# Reshaping a nanobody interface on a putative Klebsiella pilin chaperone

The nanobody covered a patch of strands and loops, with a little helix at one side, on a putative pilin chaperone from Klebsiella. This surface offered an exposed phenylalanine, an arginine, and several small residues that left the backbone within reach. All structures and binding outcomes here were computational predictions, and none was checked by experiment.

Target sequence: MAAEKIAAEKALSWALAPTGNGLRVSNASARYITIDSITLNGQKHAAGMVAPFSSLEIAPKGVALRTLPAKFSFTTINDYGAVVNHNYPQ

Starting nanobody: QVQLVESGGGVVQTGDSLMLSCTVSGHTSSIVAAGWFRQTPRKQREFVAAISIITGEAIYGNSVKGRFTVSRDNAKNMVYLRMNSLKPEDTAVYFCAVLAPSFSGGSGSGGFDYWGQGTQVTVSS

This is the structural model for those sequences.
């Protein structure tokens, strides 16, 4: 498991979006983190790039969220363009 | 519910140093980053510095790079801004803010969730 994967997992935090419809991911690092996708109940949803010390809201289509899912997976793209798999909780 | 109280502001002279403190209380376990912003009456709020509570990594606004240092003391729930080589253009109200994704109680234009009420720093020539 590469140090880059551990650093990204440590930097990202997940919560319900404050708008009440979707997820919010926050980046507590000095680096841009690109989230390629999240997978909820076997379905992939597009995400995006999260700027340093910033948040991104993700509204997965076809999924009604009233609470933060207990488990899901997501992928990031590292500085070399490789897709890195992650699990929530981390 | 996170509360932030800034302290340490005041009137100083050009070239002086000053340290601001931010006391963070409430549900502090959800806080992942802290930052400092400043506001003058005729300008938009300016980013000053941010630090990861988790890793200690810091970033700085271009106007303060090399002069200001942000730090944290996680055991005391404190965030600091040491300001060296102060200039009249550093005169502003300085705000502490935190990123707390699990307890989003507000909408900050900088993406930060909770804000203090600010402390005035005035640098005279």
């Amino acid at each position: 498991m590469a140090a880059e994967k551990i650093a990204a997992e440590k930097a990202l935090s997940w919560a319900l979006a404050p708008t009440g419809n979707g997820l919010r991911v926050s980046n507590a690092s000095a680096r841009y983190i690109t989230i390629d996708s999240i997978t909820l109940n076997g379905q992939k949803h597009a995400a995006g790039m999260v700027a340093p010390f910033s948040s991104l809201e993700i509204a997965p289509k076809g999924v009604a969220l009233r609470t933060l899912p207990a488990k899901f997976s997501f992928t990031t793209i590292n500085d070399y363009g490789a897709v890195v798999n992650h699990n929530y909780p981390q | 519910q996170v509360q932030l109280v800034e302290s340490g502001g005041g009137v100083v002279q050009t070239g002086d140093s000053l340290m601001l403190s931010c006391t963070v209380s409430g549900h502090t376990s959800s806080i992942v980053a802290a930052g400092w912003f400043r506001q003058t009456p005729r300008k938009q709020r300016e980013f000053v510095a941010a630090i990861s509570i988790i890793t200690g990594e810091a970033i700085y606004g271009n106007s303060v790079k090399g002069r200001f240092t942000v730090s944290r003391d996680n055991a005391k729930n404190m965030v600091y801004l040491r300001m060296n080589s102060l200039k009249p253009e550093d005169t502003a109200v300085y705000f502490c803010a935190v990123l707390a994704p699990s307890f989003s109680g507000g909408s900050g234009s900088g993406g930060f969730d909770y804000w203090g009420q600010g402390t005035q720093v005035t640098v005279s020539s």

Numbering runs sequentially along each chain rather than following an antibody scheme. In the starting model, binder Ala33 in CDR1, Ala50, Ser52 and Ile59 in CDR2, and Leu99 in CDR3 gathered around target Phe53. Binder Ser52 and Glu57 hydrogen-bonded to the backbone of target Ala28 and Ala30, respectively, while binder Asp113 formed a salt bridge with target Arg24. Each design was built from, and compared with, the best one so far, called the working design. All replacements were in the binder.

## Design 1: positions 59 and 112

Histidine in place of Ile59, together with tyrosine in place of Phe112, was predicted to be deleterious. The histidine kept isoleucine's contacts with target Ala30 and Phe53 and added target Pro52. Where the old phenylalanine had only grazed target Phe53, tyrosine rested against it and hydrogen-bonded to its backbone.

Despite these and other gains, binder Ser52 lost its hydrogen bond to target Ala28, and binder Leu99 lost its packing against target Ser26. The new contacts may have come at the expense of a better overall fit. Neither replacement was kept.

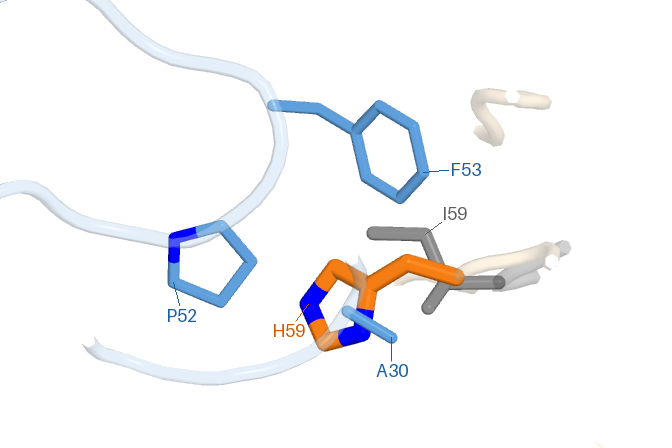
Histidine in place of binder Ile59 near target Ala30, Pro52 and Phe53, with the old side chain gray, the new one orange and target residues blue. Throughout, dashed lines are the polar contacts of just the one model drawn; only those that persist from model to model count as bonds in the text.

## Design 2: position 109

Threonine in place of Ser109 was predicted to be neutral. This CDR3 serine had no consistent partner on the target, whereas threonine hydrogen-bonded to the backbone of target Glu57. Such a bond replaces one to water, which may explain why it brought no clear benefit. The starting nanobody remained the working design.

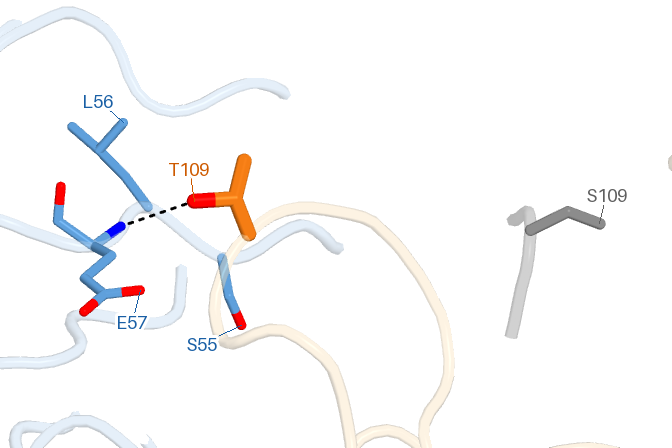
Threonine in place of binder Ser109 beside target Ser55, Leu56 and Glu57, with the old binder superimposed on the new pose.

## Design 3: position 112

With leucine in place of Phe112, predicted affinity decreased sharply. The phenylalanine had made only marginal contact with target Phe53, yet the variant could not be placed reliably on the target. That small contact did not explain so large a loss. Perhaps the aromatic ring supported the shape of CDR3, and it stayed in the working design.

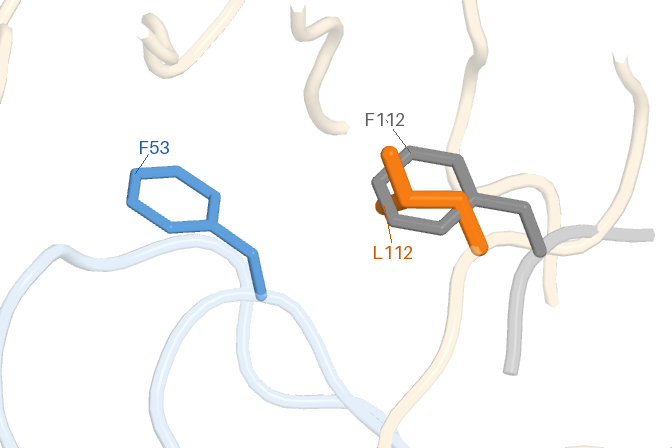
Leucine in place of binder Phe112, shown with target Phe53.

## Design 4: positions 33 and 52

Serine in place of Ala33 and phenylalanine in place of Ser52 were expected to reduce affinity greatly. Both original residues had lain against target Phe53, and Ser52 had also bonded to the backbone of target Ala28. No dependable binding arrangement emerged for the variant. Phenylalanine removed a hydroxyl and added considerable bulk, while serine brought polarity to a nonpolar contact. Either could have contributed, and both were discarded.

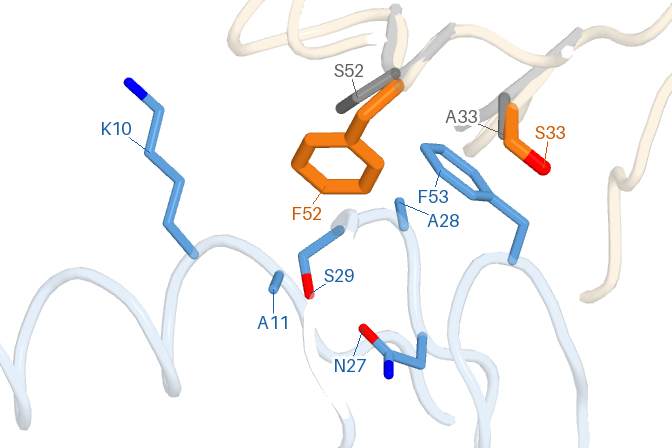
Phenylalanine in place of binder Ser52 and serine in place of Ala33, overlaid on the earlier pose near target Ala28, Ser29 and Phe53.

## Design 5: positions 102 and 111

Aspartate in place of Ser102, combined with asparagine in place of Gly111, was predicted to be beneficial. The aspartate only brushed target Ala15, as serine had. The asparagine gave up glycine's backbone hydrogen bond to target Arg24 and made just faint contact with that residue and target Ser54.

The gains appeared elsewhere in CDR3. The backbone of binder Pro101 bonded to target Arg24, and binder Gly108 paired backbone to backbone with target Glu57. This suggested that the loop had settled differently, although neither replacement could be credited alone. Both entered the working design.

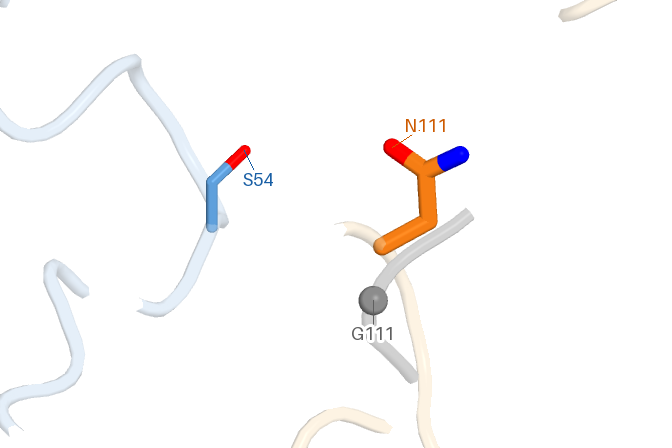
Asparagine in place of binder Gly111, shown with target Ser54.

## Design 6: position 33

Tyrosine in place of Ala33 was predicted to be strongly deleterious. Alanine's methyl group had sat against target Phe53, and with tyrosine the model found no convincing complex. Since this was the only replacement, the loss could be assigned to position 33. The likeliest reading was that a large ring crowded the space needed by the target's own phenylalanine. Alanine was retained.

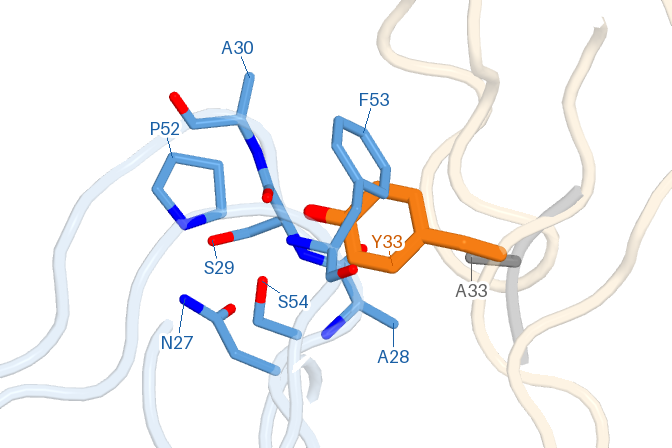
Tyrosine in place of binder Ala33, overlaid on the earlier pose near target Asn27 to Ala30 and Pro52 to Ser54.

## Design 7: position 55

With isoleucine in place of Thr55, predicted affinity increased. The threonine in CDR2 had scarcely reached target Ala28, whereas isoleucine nestled against Ala11 in the target's helix and Ser29 in its loop. Both side chains branch at the beta carbon, but isoleucine is longer and wholly nonpolar, so it probably buried surface that threonine had left open. This replacement was carried forward.

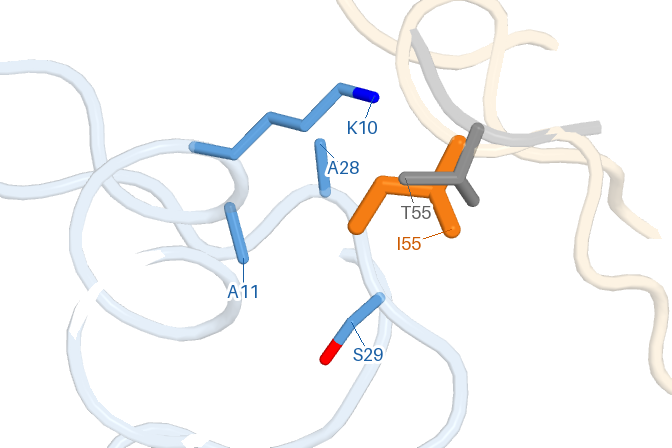
Isoleucine in place of binder Thr55, with target Lys10, Ala11, Ala28 and Ser29.

## Design 8: positions 51 and 99

Tryptophan in place of Ile51 and isoleucine in place of Leu99 were expected to reduce affinity. Position 51 hardly touched target Phe53 with either side chain. Leucine at 99 had spanned target Ser26, Phe53 and Ser54, but isoleucine held only Phe53.

Some packing was gained elsewhere, but binder Ala100 and Pro101 lost their backbone bonds to target Arg24, and binder Ser109 lost the bond it had by then formed to target Glu57. Branching closer to the backbone at 99 may have shifted CDR3, though an indirect effect of tryptophan was also possible. The pair was dropped.

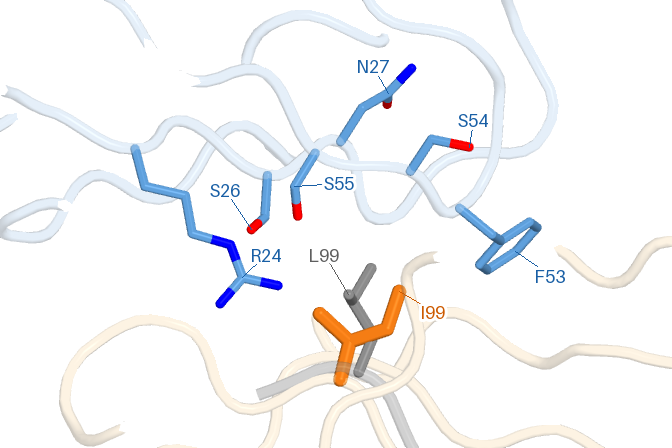
Isoleucine in place of binder Leu99, with target residues including Arg24, Ser26, Phe53 and Ser54.

## Design 9: positions 50 and 57

Lysine in place of Ala50 and tryptophan in place of Glu57 decreased predicted affinity. Lysine still contacted target Phe53, and tryptophan lay across target Ser29, Ala30 and Arg31. However, glutamate's hydrogen bond to the Ala30 backbone and its salt bridge with Arg31 were gone, and binder Leu99 lost its packing against target Ser26 and Ser54. Broader coverage may have been a poor trade for matched polar contacts, or the long lysine may have disturbed its neighbors. The working design was unchanged.

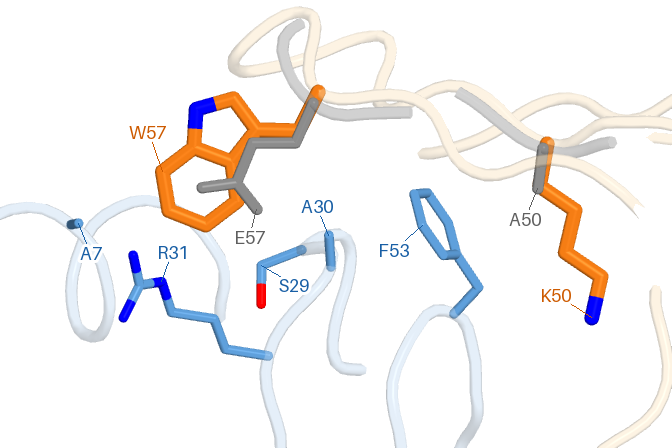
Tryptophan in place of binder Glu57 and lysine in place of Ala50, near target Ser29, Ala30, Arg31 and Phe53.

## Design 10: positions 52 and 99

Valine in place of Ser52, paired with lysine in place of Leu99, was predicted to be highly deleterious. No trustworthy pose remained, leaving only the old contacts as a guide. Valine had no hydroxyl to offer the backbone of target Ala28, and lysine put a charge where leucine had covered target Ser26, Phe53 and Ser54. Both were plausible causes, and neither replacement was adopted.

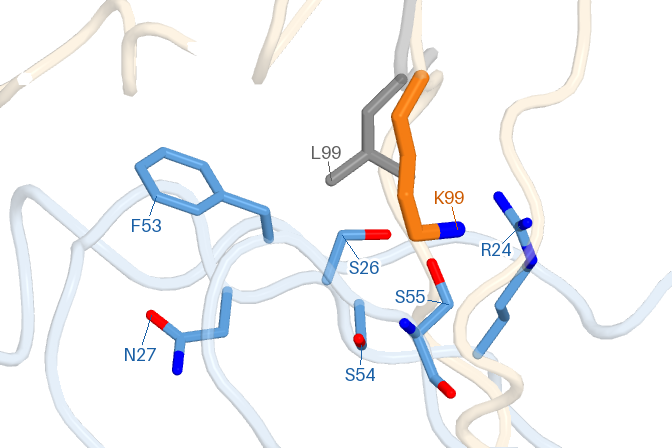
Lysine in place of binder Leu99, overlaid on the earlier pose near target Arg24, Ser26, Phe53 and Ser54.

## Design 11: positions 52 and 108

With methionine in place of Ser52 and aspartate in place of Gly108, predicted affinity decreased steeply. The binder's position on the target became uncertain. Methionine could not reproduce serine's bond to target Ala28. Glycine, which adopts backbone angles difficult for other residues, may also have been needed for the pairing with target Glu57. The two effects could not be separated, and the variant was set aside.

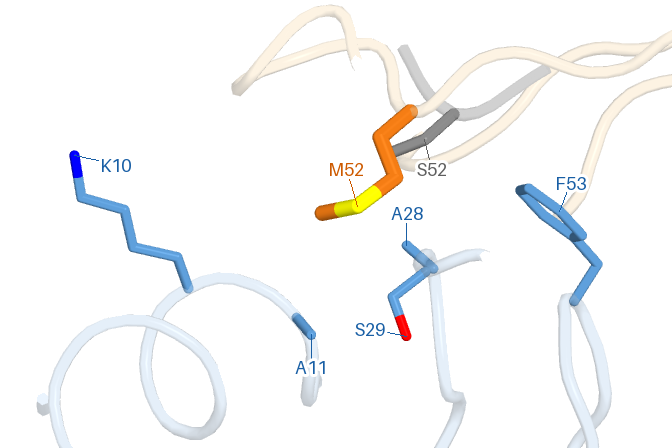
Methionine in place of binder Ser52, with target Lys10, Ala11, Ala28, Ser29 and Phe53.

## Design 12: positions 33 and 101

Glycine in place of Ala33 and alanine in place of Pro101 were expected to enhance affinity. Both gave up direct contact. Glycine only skimmed target Ala28 and Phe53, where the old methyl group had pressed against the ring. Alanine at 101 preserved the backbone bond to target Arg24 but lost proline's packing against target Ser13 and Ser26.

Meanwhile, binder Ile54, Ile55 and Asn111 gained contacts with target Ala11, Ile6 and Ser54, respectively. Trimming one or both side chains may have let the surrounding loops fit more closely. The pair joined the working design.

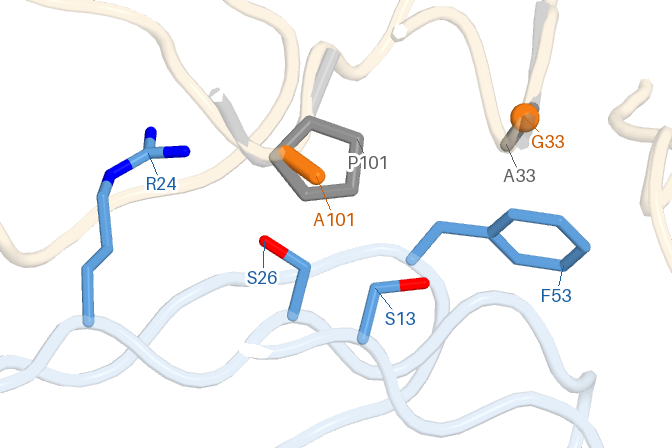
Alanine in place of binder Pro101 and glycine in place of Ala33, with target Ser13, Arg24, Ser26 and Phe53.

## Design 13: positions 52 and 101

Glycine in place of Ser52 and serine in place of Ala101 were predicted to be severely deleterious. Glycine lost the hydrogen bond to target Ala28 and kept only a light touch on it and target Phe53. Serine at 101 lay loosely near target Ser13, Ala15, Arg24 and Ser26, without the earlier backbone bond to Arg24.

Binder Ile54 and Ile55 also lost their packing against target Ala11, and Ile55 against target Ile6. This was consistent with Ser52 holding CDR2 in position, though the second replacement could have shared the blame. Both were rejected.

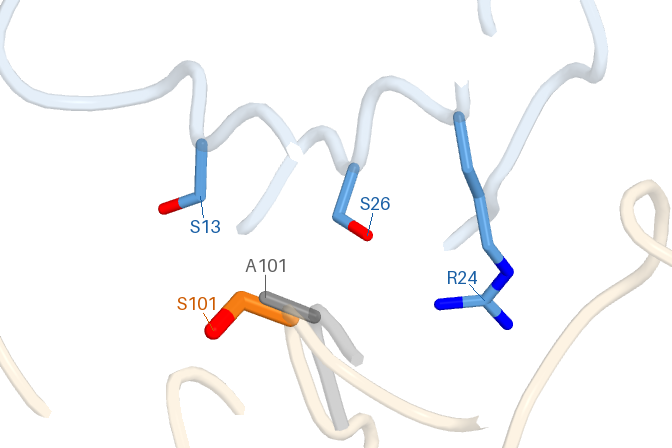
Serine in place of binder Ala101, with target Ser13, Arg24 and Ser26.

## Design 14: positions 103 and 111

Valine in place of Phe103 and glycine in place of Asn111 increased predicted affinity. Phenylalanine had only glanced off target Pro18 and Arg24, while the compact valine fitted against both. Restoring the original glycine at 111 reduced the packing on target Ser54 to a slight contact. Elsewhere, binder Leu99 reached target Ala28, and binder Asp102 settled against target Ala15.

Valine may have suited the nonpolar parts of proline and arginine better than a large ring did, and glycine may have eased the loop's adjustment. Both were kept, so the asparagine from design 5 was evidently dispensable in this setting.

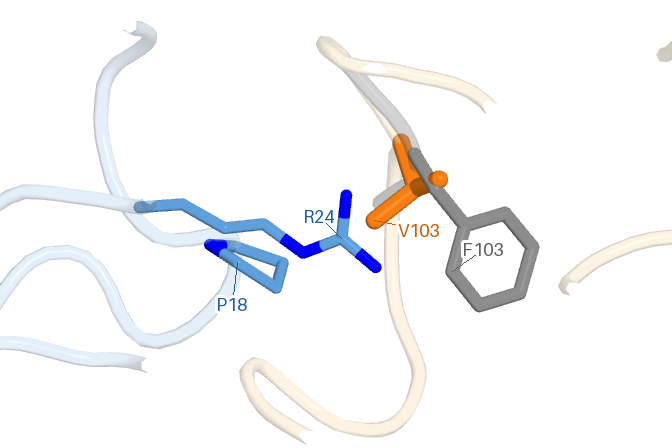
Valine in place of binder Phe103, with target Pro18 and Arg24.

## Design 15: position 109

Threonine in place of Ser109, now on the revised working design, was again predicted to be neutral. Serine already hydrogen-bonded to the backbone of target Glu57. Threonine maintained that bond and added contact with target Leu56, but the extra methyl group apparently contributed little. Serine stayed.

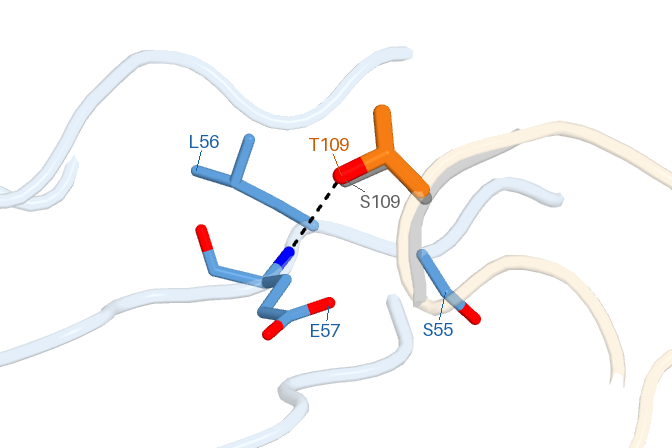
Threonine in place of binder Ser109, with target Ser55, Leu56 and Glu57.

## Design 16: positions 50 and 112

Threonine in place of Ala50 and arginine in place of Phe112 were expected to reduce affinity drastically. Both original residues bore against target Phe53 in the working design, and the variant yielded no reliable complex. Extra bulk at 50, or a charged chain replacing the ring at 112, probably disrupted that nonpolar enclosure. Design 3 had already shown position 112 to be sensitive on its own. Neither replacement was retained.

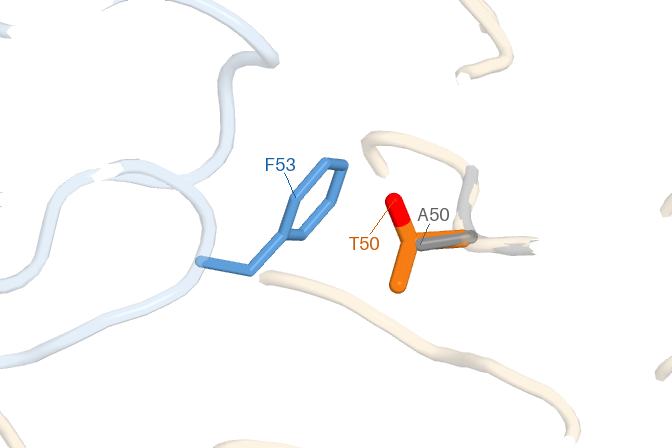
Threonine in place of binder Ala50, overlaid on the earlier pose beside target Phe53.

## The final design and what the predictions favored

Design 14 was the best overall, with a confidently modelled interface and a large predicted improvement over the start. It carried Gly33, Ile55, Ala101, Asp102 and Val103.

Final nanobody: QVQLVESGGGVVQTGDSLMLSCTVSGHTSSIVGAGWFRQTPRKQREFVAAISIIIGEAIYGNSVKGRFTVSRDNAKNMVYLRMNSLKPEDTAVYFCAVLAADVSGGSGSGGFDYWGQGTQVTVSS

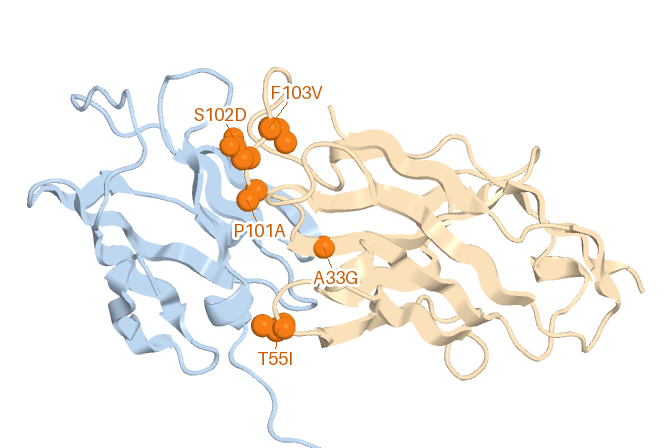
The whole final complex, with the target pale blue, the binder pale orange and side chains that differ from the start as orange spheres.

The predictions favored a nonpolar enclosure for target Phe53, formed by binder Ala50, Ile59, Leu99 and Phe112, with a very small residue at binder position 33. In CDR2, they favored serine at 52 for the backbone of target Ala28, and glutamate at 57 for target Ala30 and Arg31. Every design that replaced Ser52 fared far worse, although each carried a second replacement. Isoleucines at binder positions 54 and 55 extended the interface onto the target's helix.

In CDR3, the models favored a loop that presented its backbone to the target's strands. Binder Ala100, Ala101 and Gly108 bonded to target Arg24, alongside the salt bridge from binder Asp113 and compact packing from Val103. Binder Gly108 and Gly110 paired with the backbone of target Glu57 and Ser55, and either serine or threonine served at 109.

The predictions argued most directly against bulk at binder position 33 and against replacing binder Phe112. Less conclusively, they disfavored new charges around target Phe53 and added packing bought at the cost of the hydrogen bonds made by CDR2.